How can a small protein grip a surface where charged side chains lie among hydrophobic ones, next to a strand with backbone groups available for hydrogen bonding? That is the problem posed by this site on large ribosomal subunit protein bL17, and a 75-residue minibinder takes it on here. All structures and outcomes below are computed, so each verdict reflects a predicted interface and not a measured affinity.

Target sequence: MSYRKLGRTSSQRKALLRDLTTSLIVNGSITTTEPRAKEVRKTMDQMITLAKKGDLASRRKAAAFVRNVVADVKEDGDDIKIQSALQNLFEDIAPKYADRNGGYTRILKTMPRRGDGAKMVILELV

Starting binder: QLELPEIWIPIPNSDDDDEYYLVILLTYIYKKGGEIYGEFDVFQYDEGADDFDGFIGPNLDFEEALEAVEEYLNQ

Here is the predicted structure of the unmutated complex.
Amino acid sequence: MSYRKLGRTSSQRKALLRDLTTSLIVNGSITTTEPRAKEVRKTMDQMITLAKKGDLASRRKAAAFVRNVVADVKEDGDDIKIQSALQNLFEDIAPKYADRNGGYTRILKTMPRRGDGAKMVILELV
Amino acid sequence: QLELPEIWIPIPNSDDDDEYYLVILLTYIYKKGGEIYGEFDVFQYDEGADDFDGFIGPNLDFEEALEAVEEYLNQ
């Protein structure tokens, strides 16, 4: 999706969080600064909570945040299944945490970023 | 990341300065027995809020998604 009509300053920060959270859904882990990882942890927890609830209102809220990108491609002979990040969140990720309330991610410290020495961490699904 | 198709359909505005869209999202594609199938979600997007504020149905095939859009627009 190429979408450039809104120039809000807060929307730039929201767009970064949407991108990082979507990447966490798709890849299971992301590398980012420690403050951003803490923010993405909050949004990821919210997305998993919505997906565990699974009703139509929850899907609407998650769809407004998660980017519409491919998360998984499965092949079985000549048959192919392609899931969006939203579909993967609701069908694959949420069931893994059915018996857990919170604590869906962990933060692992890594080396500081070369340019500015920022604290870099890996945020990943447990 | 590989983007999936989206269709954005403007909703005619009668008495409101806000712009609204119906958005058709392709969320799942599968091929079985040589045939390709898609599942779609249809939402209402409020540009002023930068958020979805309506939901017409998950897991629609394309004909169902188009019918849902047509029905909404004819209200």
């Amino acid at each position: 999706m190429s979408y450039r009509k809104l120039g809000r300053t807060s929307s730039q920060r929201k767009a970064l969080l949407r991108d990082l959270t979507t990447s966490l859904i798709v890849n299971g882990s992301i590398t980012t600064t420690e403050p951003r990882a803490k923010e993405v942890r909050k949004t990821m927890d919210q997305m998993i909570t919505l997906a565990k609830k699974g009703d139509l209102a929850s899907r609407r809220k998650a769809a407004a945040f998660v980017r519409n990108v491919v998360a998984d491609v499965k092949e079985d002979g000549d048959d192919i299944k392609i899931q969006s990040a939203l579909q993967n969140l609701f069908e694959d990720i949420a069931p893994k945490y059915a018996d857990r309330n919170g604590g869906y991610t962990r933060i692992l410290k890594t080396m500081p970023r070369r340019g500015d020495g920022a604290k870099m961490v890996i945020l990943e699904l447990v | 990341q590989l983007e999936l198709p989206e269709i954005w359909i403007p909703i005619p505005n009668s008495d409101d300065d806000d712009e609204y869209y119906l958005v058709i999202l392709l969320t799942y594609i599968y091929k079985k027995g040589g045939e390709i199938y898609g599942e779609f979600d249809v939402f209402q997007y409020d540009e002023g809020a930068d958020d979805f504020d309506g939901f017409i149905g998950p897991n629609l095939d394309f004909e169902e998604a188009l019918e849902a859009v047509e029905e909404y627009l004819n209200q």

Each design is made from, and compared with, the best design so far, initially the starting binder.

## Design 1

Problem: Binder Y30, in strand 2, rests against target K81. Does Y to M at position 30 bring about stronger predicted binding?

Solution: No; predicted binding is about level with the start, and Y stays. M30 also touches target K81, suggesting that this contact needs no ring.

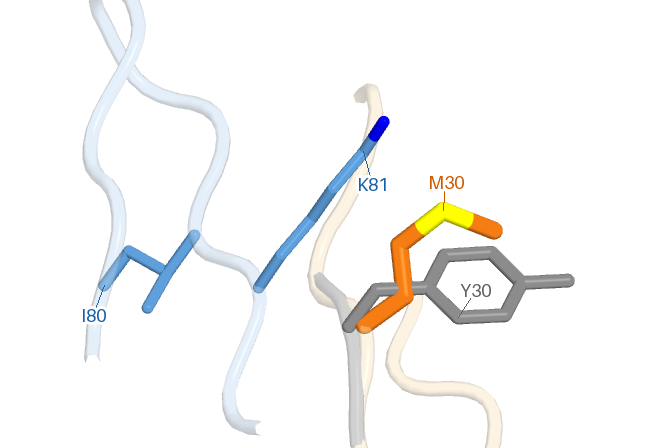
Y to M at position 30 is shown with target I80 and K81, with the old side chain gray, the new one orange and target residues blue. The close-ups each come from a single predicted structure, whose polar contacts are dashed; a bond that most other predictions lack is treated as absent in the text.

## Design 2

Problem: Binder G48 sits in a loop and makes no lasting target contact. G to D at position 48: good idea or bad idea for predicted binding?

Solution: Neither, really. Modelled binding holds steady, and G stays. D48 finds no steady partner either, which probably explains why the added charge matters little.

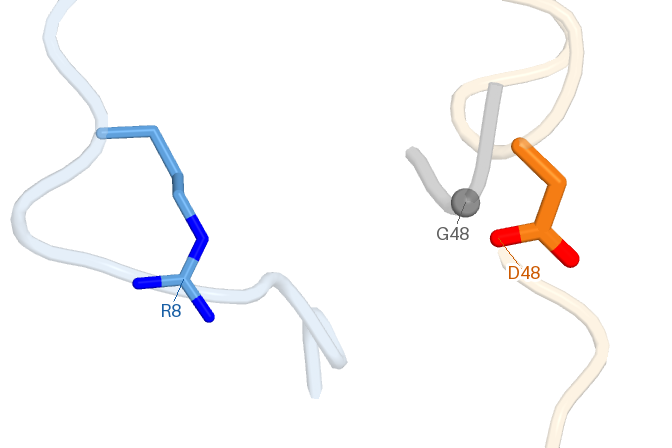
G to D at position 48 is shown with target R8.

## Design 3

Problem: Binder F43, in strand 3, lies against R60 and A63 of a target helix. If we swap F to L at position 43, do we lose predicted affinity?

Solution: No, predicted affinity is kept, though the swap is not adopted. L43 touches target R60 but not A63, while binder F55 picks up target R59. A somewhat smaller hydrophobic side chain seems adequate here.

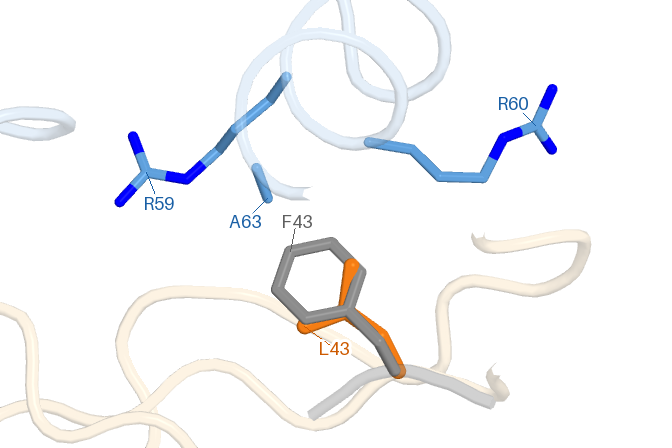
F to L at position 43 is shown with target R59, R60 and A63.

## Design 4

Problem: Binder Y28, in strand 2, touches K81, I82 and Q83 of the target strand. Does Y to M at position 28 strengthen predicted binding?

Solution: Yes, far stronger binding is predicted, and this becomes the best design so far. M28 keeps target K81 and Q83, gives up I82 and reaches Q87 in a helix. A flexible, unbranched side chain may fit between strand and helix better than a rigid ring. Binder F55 also gains contact with target R59.

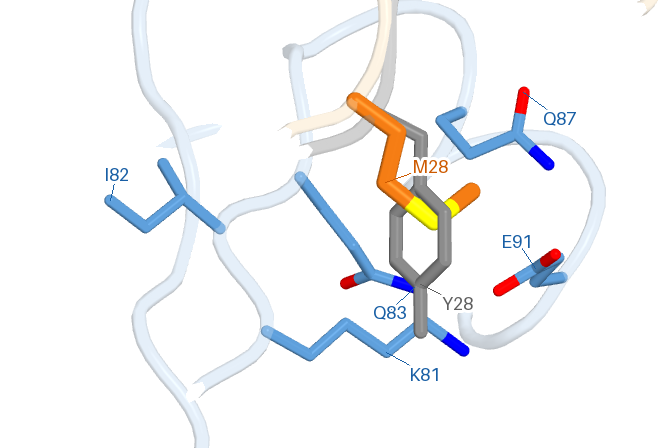
Y to M at position 28 is shown with target K81, I82, Q83, Q87 and E91.

## Design 5

Problem: Binder K31, in strand 2, shares a backbone hydrogen bond with target I80 and also leans on it. Is K to H at position 31 a good or bad idea for predicted binding?

Solution: A bad idea; predicted binding drops, and K stays. H31 keeps the hydrogen bond but loses the packing, probably because its short ring cannot lie along target I80 as the long chain of K does.

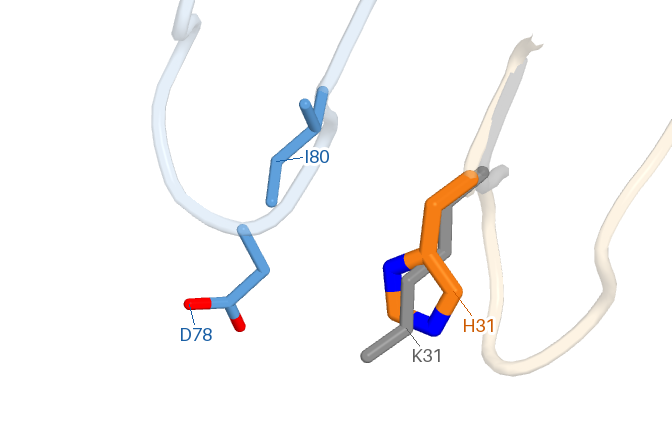
K to H at position 31 is shown with target D78 and I80.

## Design 6

Problem: Binder K31 holds target I80 through both backbone bonding and packing. If we swap K to R at position 31, does predicted affinity fall?

Solution: No, predicted affinity is about the same, so K remains. R31 preserves both contacts and adds a hydrogen bond to the backbone of target D78, with no evident benefit. What K and R share, a long chain against target I80, seems to matter more.

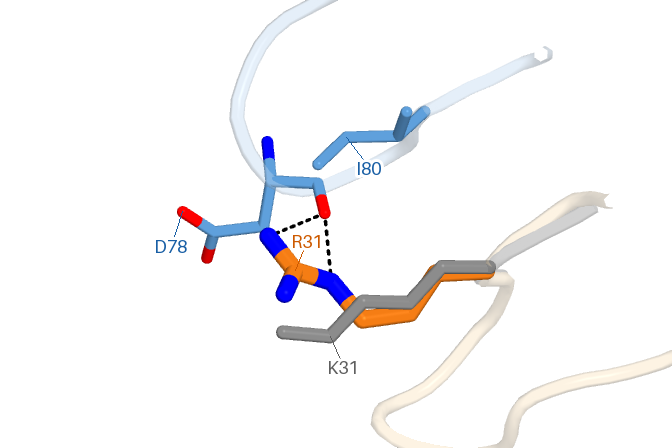
K to R at position 31 is shown with target D78 and I80.

## Design 7

Problem: Binder F55, in strand 4, covers L56, R59 and R60 of the target helix. Does F to L at position 55 give stronger predicted binding than the best design so far?

Solution: No; computed binding roughly matches it, and the swap is set aside. L55 touches only target L56, and the backbone of binder P5 gains a hydrogen bond to target N68. The ring's wider contacts apparently bring little net benefit.

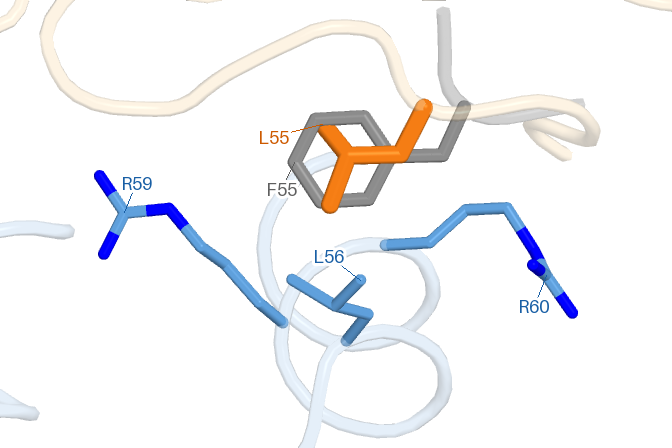
F to L at position 55 is shown with target L56, R59 and R60.

## Design 8

Problem: Binder F52, in strand 4, sits on target R60, A63 and A64. F to I at position 52: good or bad for predicted binding?

Solution: Bad; modelled binding drops, and F stays. I52 touches the same residues, but binder F43 loses target R60, while binder P58 gains target R59. A flat ring may cover this helix face, and support its neighbor, better than a branched chain.

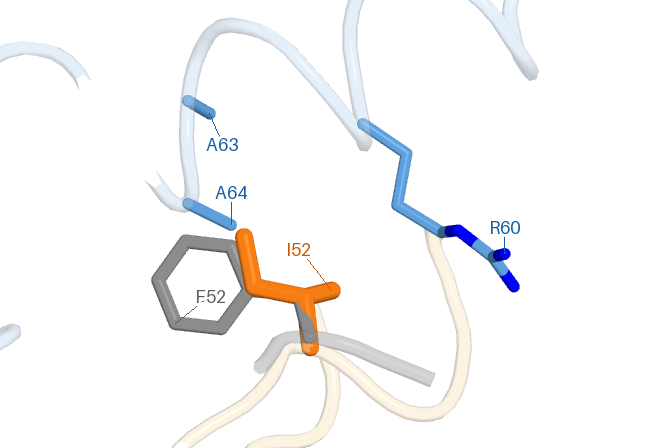
F to I at position 52 is shown with target R60, A63 and A64.

## Design 9

Problem: The ring of binder F55 contacts target L56, R59 and R60. If we swap F to A at position 55, do we lose predicted affinity?

Solution: No, we gain predicted affinity, and this is now the best design so far. A55 still touches target L56 and R60, and the backbone of binder P5 bonds to target N68. That bond also appears with L55, without a gain, so the likelier reason is that a small side chain sits more easily against the helix.

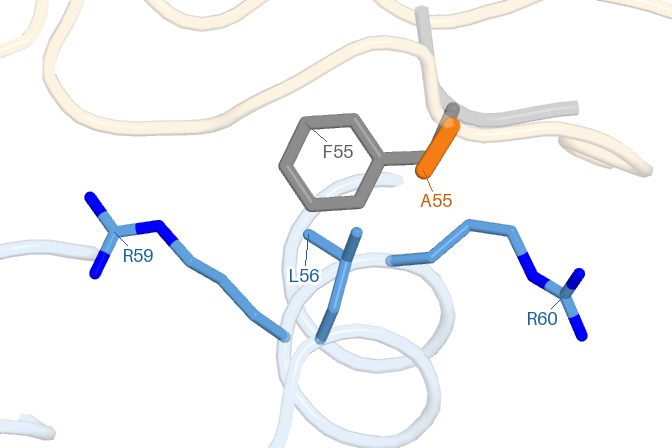
F to A at position 55 is shown with target L56, R59 and R60.

## Design 10

Problem: Binder Q1, at the tip of the chain, hydrogen-bonds to target S23 and touches target V69. Does Q to M at position 1 bring about stronger predicted binding?

Solution: No; predicted binding is much the same, and Q stays. M1 loses the hydrogen bond but rests on target T22 and V69, plausibly an even trade of polar for nonpolar contact.

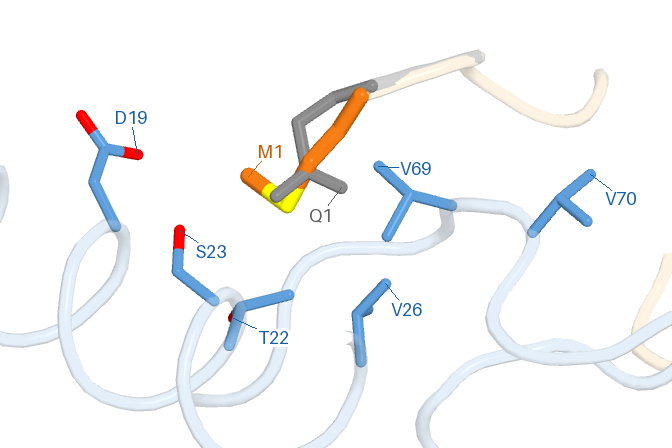
Q to M at position 1 is shown with target residues including T22, S23, V69 and V70.

## Design 11

Problem: Binder I29, in strand 2, pairs its backbone with target I82 and nestles against that residue. I to Y at position 29: good idea or bad idea for predicted binding?

Solution: Bad idea; predicted binding drops sharply, and I stays. Y29 keeps both contacts, and the backbone of binder G33 gains a bond to target D79, but binder K31 loses its packing against target I80. The bulky ring may disturb the fit along the paired strands.

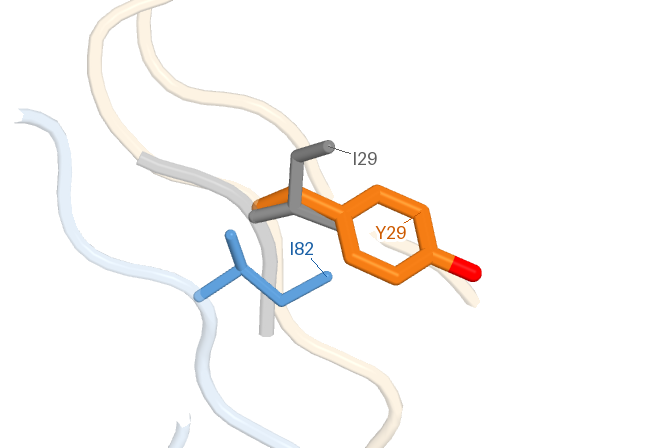
I to Y at position 29 is shown with target I82.

## Design 12

Problem: Binder A55 touches target L56 and R60 from strand 4. If we swap A to P at position 55, do we lose predicted affinity?

Solution: Yes, predicted affinity falls, and the swap is dropped. P55 has no lasting target contact. The binder backbone gains hydrogen bonds from G33 to target D79 and from G54 to target R60, but loses one from D50 to target K14. P restricts the backbone and lacks an amide hydrogen, so it probably distorts the strand.

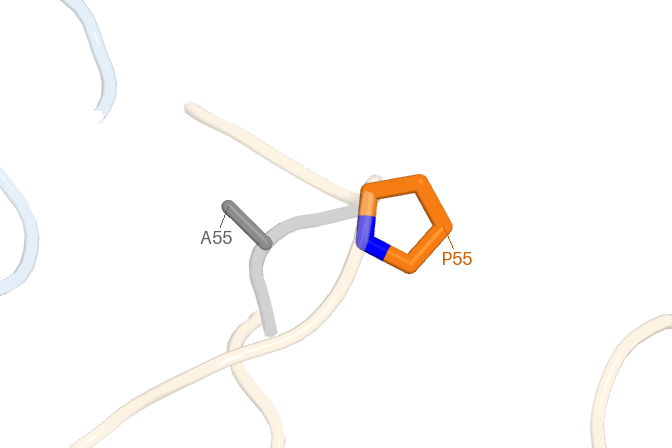
A to P at position 55 is shown with the old binder laid onto the new pose and no target residue near enough to draw.

## Design 13

Problem: Binder D53, in strand 4, only grazes target R60, while binder P58, in a loop, touches target L56 and R59. Do D to I at position 53 and P to K at position 58 together strengthen predicted binding?

Solution: Yes, stronger binding is predicted, and both swaps enter the best design so far. I53 and K58 make much the same contacts as their predecessors. Binder D41 now also presses against target R59, while binder P5 and E6 let go of target N68. These contacts do not clearly explain the gain, and neither swap can be credited alone.

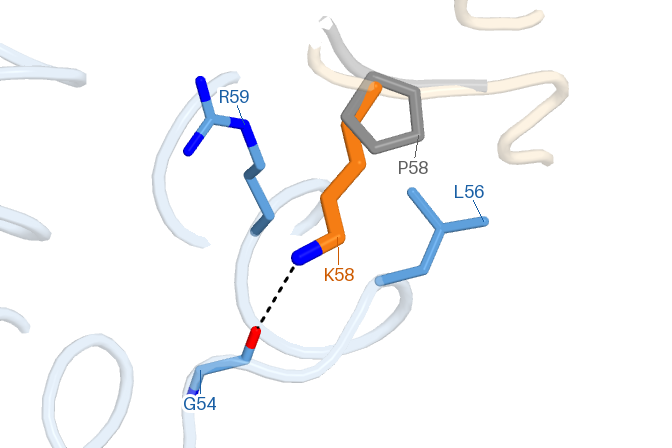
P to K at position 58 is shown with target G54, L56 and R59.

## Design 14

Problem: Binder F52 covers target R60, A63 and A64, and its backbone hydrogen-bonds to that R60. Is F to V at position 52 good or bad for predicted binding?

Solution: Bad; computed binding weakens, and F stays. V52 keeps the bond but trades target A63 for target L6. Binder L4 and E6 also form new contacts near the start of the target chain. These apparently cannot make up for the ring's coverage of the helix.

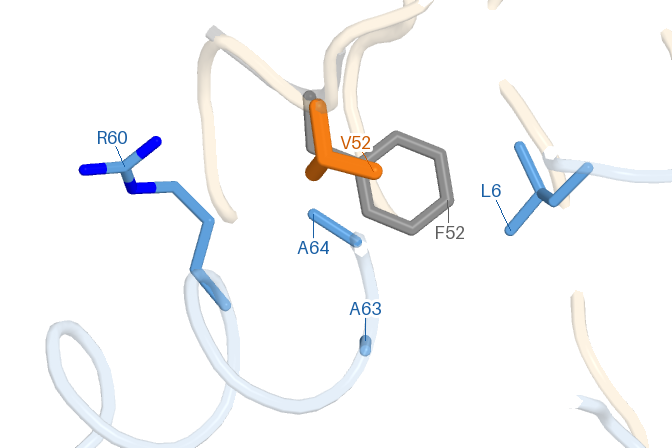
F to V at position 52 is shown with target L6, R60, A63 and A64.

## Design 15

Problem: Binder Q1 still bonds to target S23 and touches target V69. If we swap Q to M at position 1, now alongside binder I53 and K58, do we lose predicted affinity?

Solution: No, predicted affinity is kept, and Q remains. M1 again exchanges the hydrogen bond for contact with target T22 while holding target V69, suggesting that either chemistry serves.

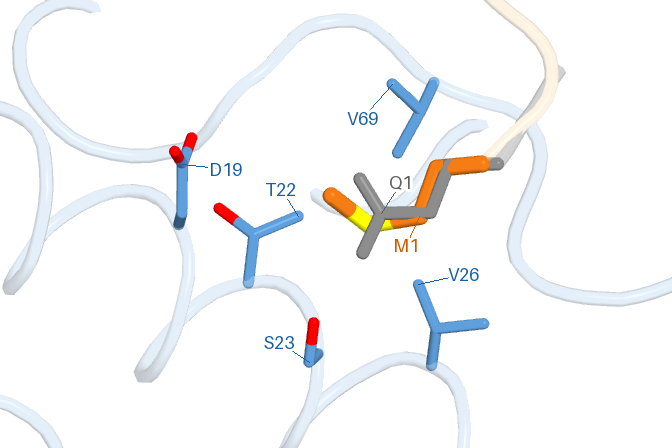
Q to M at position 1 is shown with target D19, T22, S23, V26 and V69.

## Design 16

Problem: Binder F43 and F52 both lie on target R60 and A63, and F52 also reaches target A64. Do F to V at position 43 and F to L at position 52 bring about stronger predicted binding?

Solution: No, predicted binding weakens greatly, and both rings stay. L52 keeps the old contacts, including the backbone bond to target R60, but V43 has no steady hold on the target. Shrinking both side chains probably thins a shared hydrophobic patch, though their separate effects are unknown.

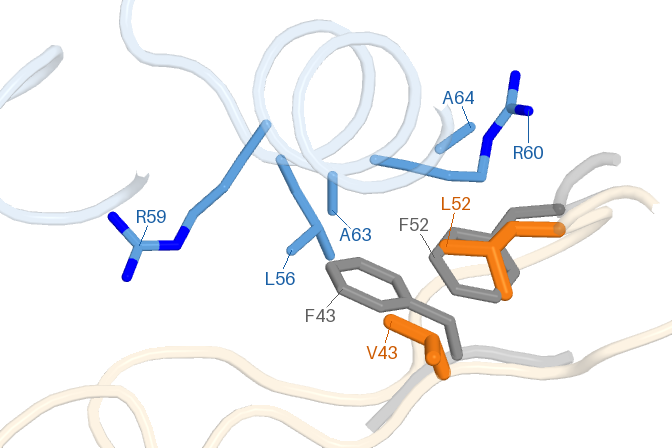
F to V at position 43 and F to L at position 52 are shown with target L56, R59, R60, A63 and A64.

## Design 17

Problem: Binder K32, in strand 2, rests on target D79, and binder F52 on target R60, A63 and A64. K to N at position 32 with F to Q at position 52: good idea or bad idea for predicted binding?

Solution: Bad idea; modelled binding falls steeply, and neither swap is kept. N32 only brushes target D79, and Q52 loses all steady contact, although binder P5 and E6 regain target N68 and binder M28 regains target Q83. Losing the ring is a plausible cause, given the other swaps at 52, but position 32 may contribute.

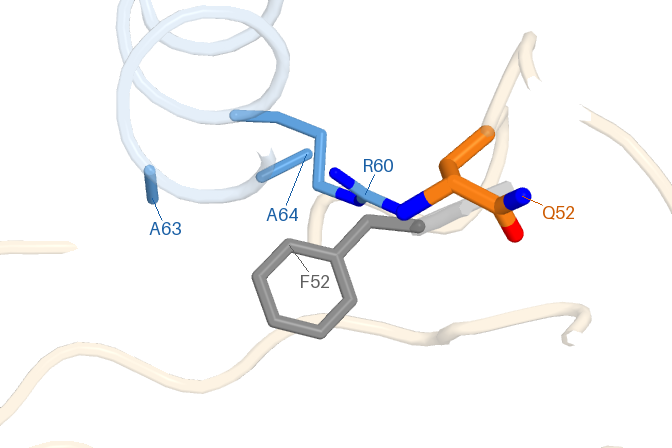
F to Q at position 52 is shown with target R60, A63 and A64.

## Design 18

Problem: Binder A55 sits against target L56 and R60. If we swap A to G at position 55, do we lose predicted affinity?

Solution: No, predicted affinity rises, making this the best design so far. G55 hardly touches either residue, while binder K58 gains contact with target D55. Less bulk and more backbone freedom may let the strand and following loop settle against the target, which would also fit the results for A, L and P.

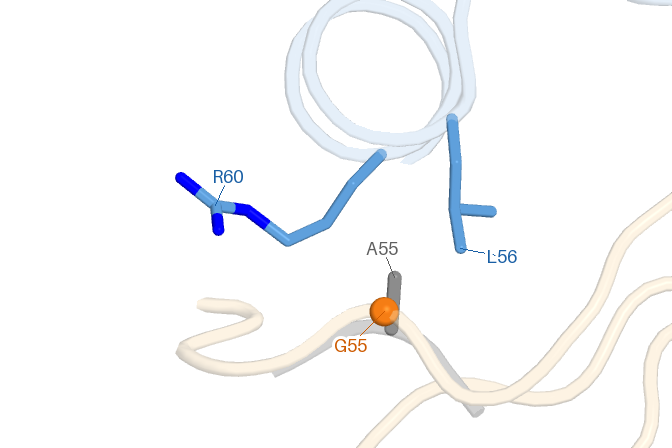
A to G at position 55 is shown with target L56 and R60.

## Design 19

Problem: From its loop, binder K58 touches target D55, L56 and R59. Does K to Y at position 58 give stronger predicted binding?

Solution: No, predicted binding weakens, and K stays. Y58 keeps target L56 and R59 but loses D55, although binder N59 gains a hydrogen bond to target R59. A flexible, positive side chain probably suits the acidic target D55 better than a neutral ring does.

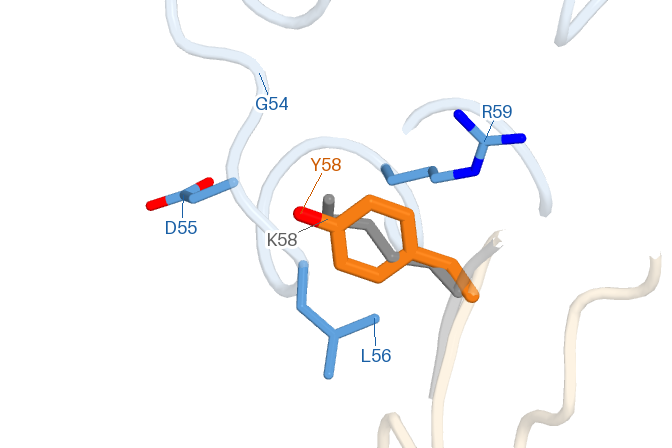
K to Y at position 58 is shown with target G54, D55, L56 and R59.

## What this target asks of a binder

Design 18 is the best overall, with a confidently modelled interface and far better predicted binding than the start. It carries Y to M at position 28, D to I at position 53, F to G at position 55 and P to K at position 58.

Final binder: QLELPEIWIPIPNSDDDDEYYLVILLTMIYKKGGEIYGEFDVFQYDEGADDFIGGIGKNLDFEEALEAVEEYLNQ

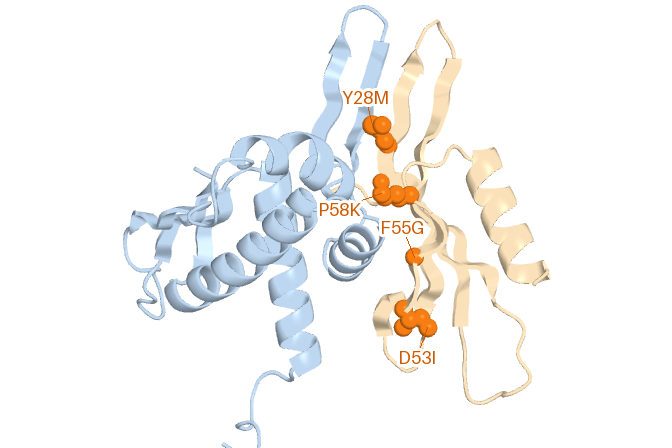
The whole final complex is shown with the target pale blue, the binder pale orange and the side chains that differ from the start as orange spheres.

The predictions favor a binder that holds two surfaces. Along the target strand, binder T27, I29 and K31 form backbone hydrogen bonds with target S84, I82 and I80, while binder L2 and L4 pair with target loop residues V70 and N68. Here the favored binder side chains are flexible M at 28, I at 29 and long K or R at 31.

On the target helix, the predictions favor an aromatic F at binder position 52, supported by F or L at 43, over target R60, A63 and A64. Nearby, binder D41 forms a salt bridge with target R59. Binder position 55 does best as G, followed by A, and K is preferred to Y at 58, though its gain over P cannot be separated from the swap at 53.

Binder positions 1, 30 and 48 tolerate the swaps tried. The predictions advise against Y at 28 or 29, H at 31, bulk or P at 55, and a smaller or polar replacement for the ring at 52.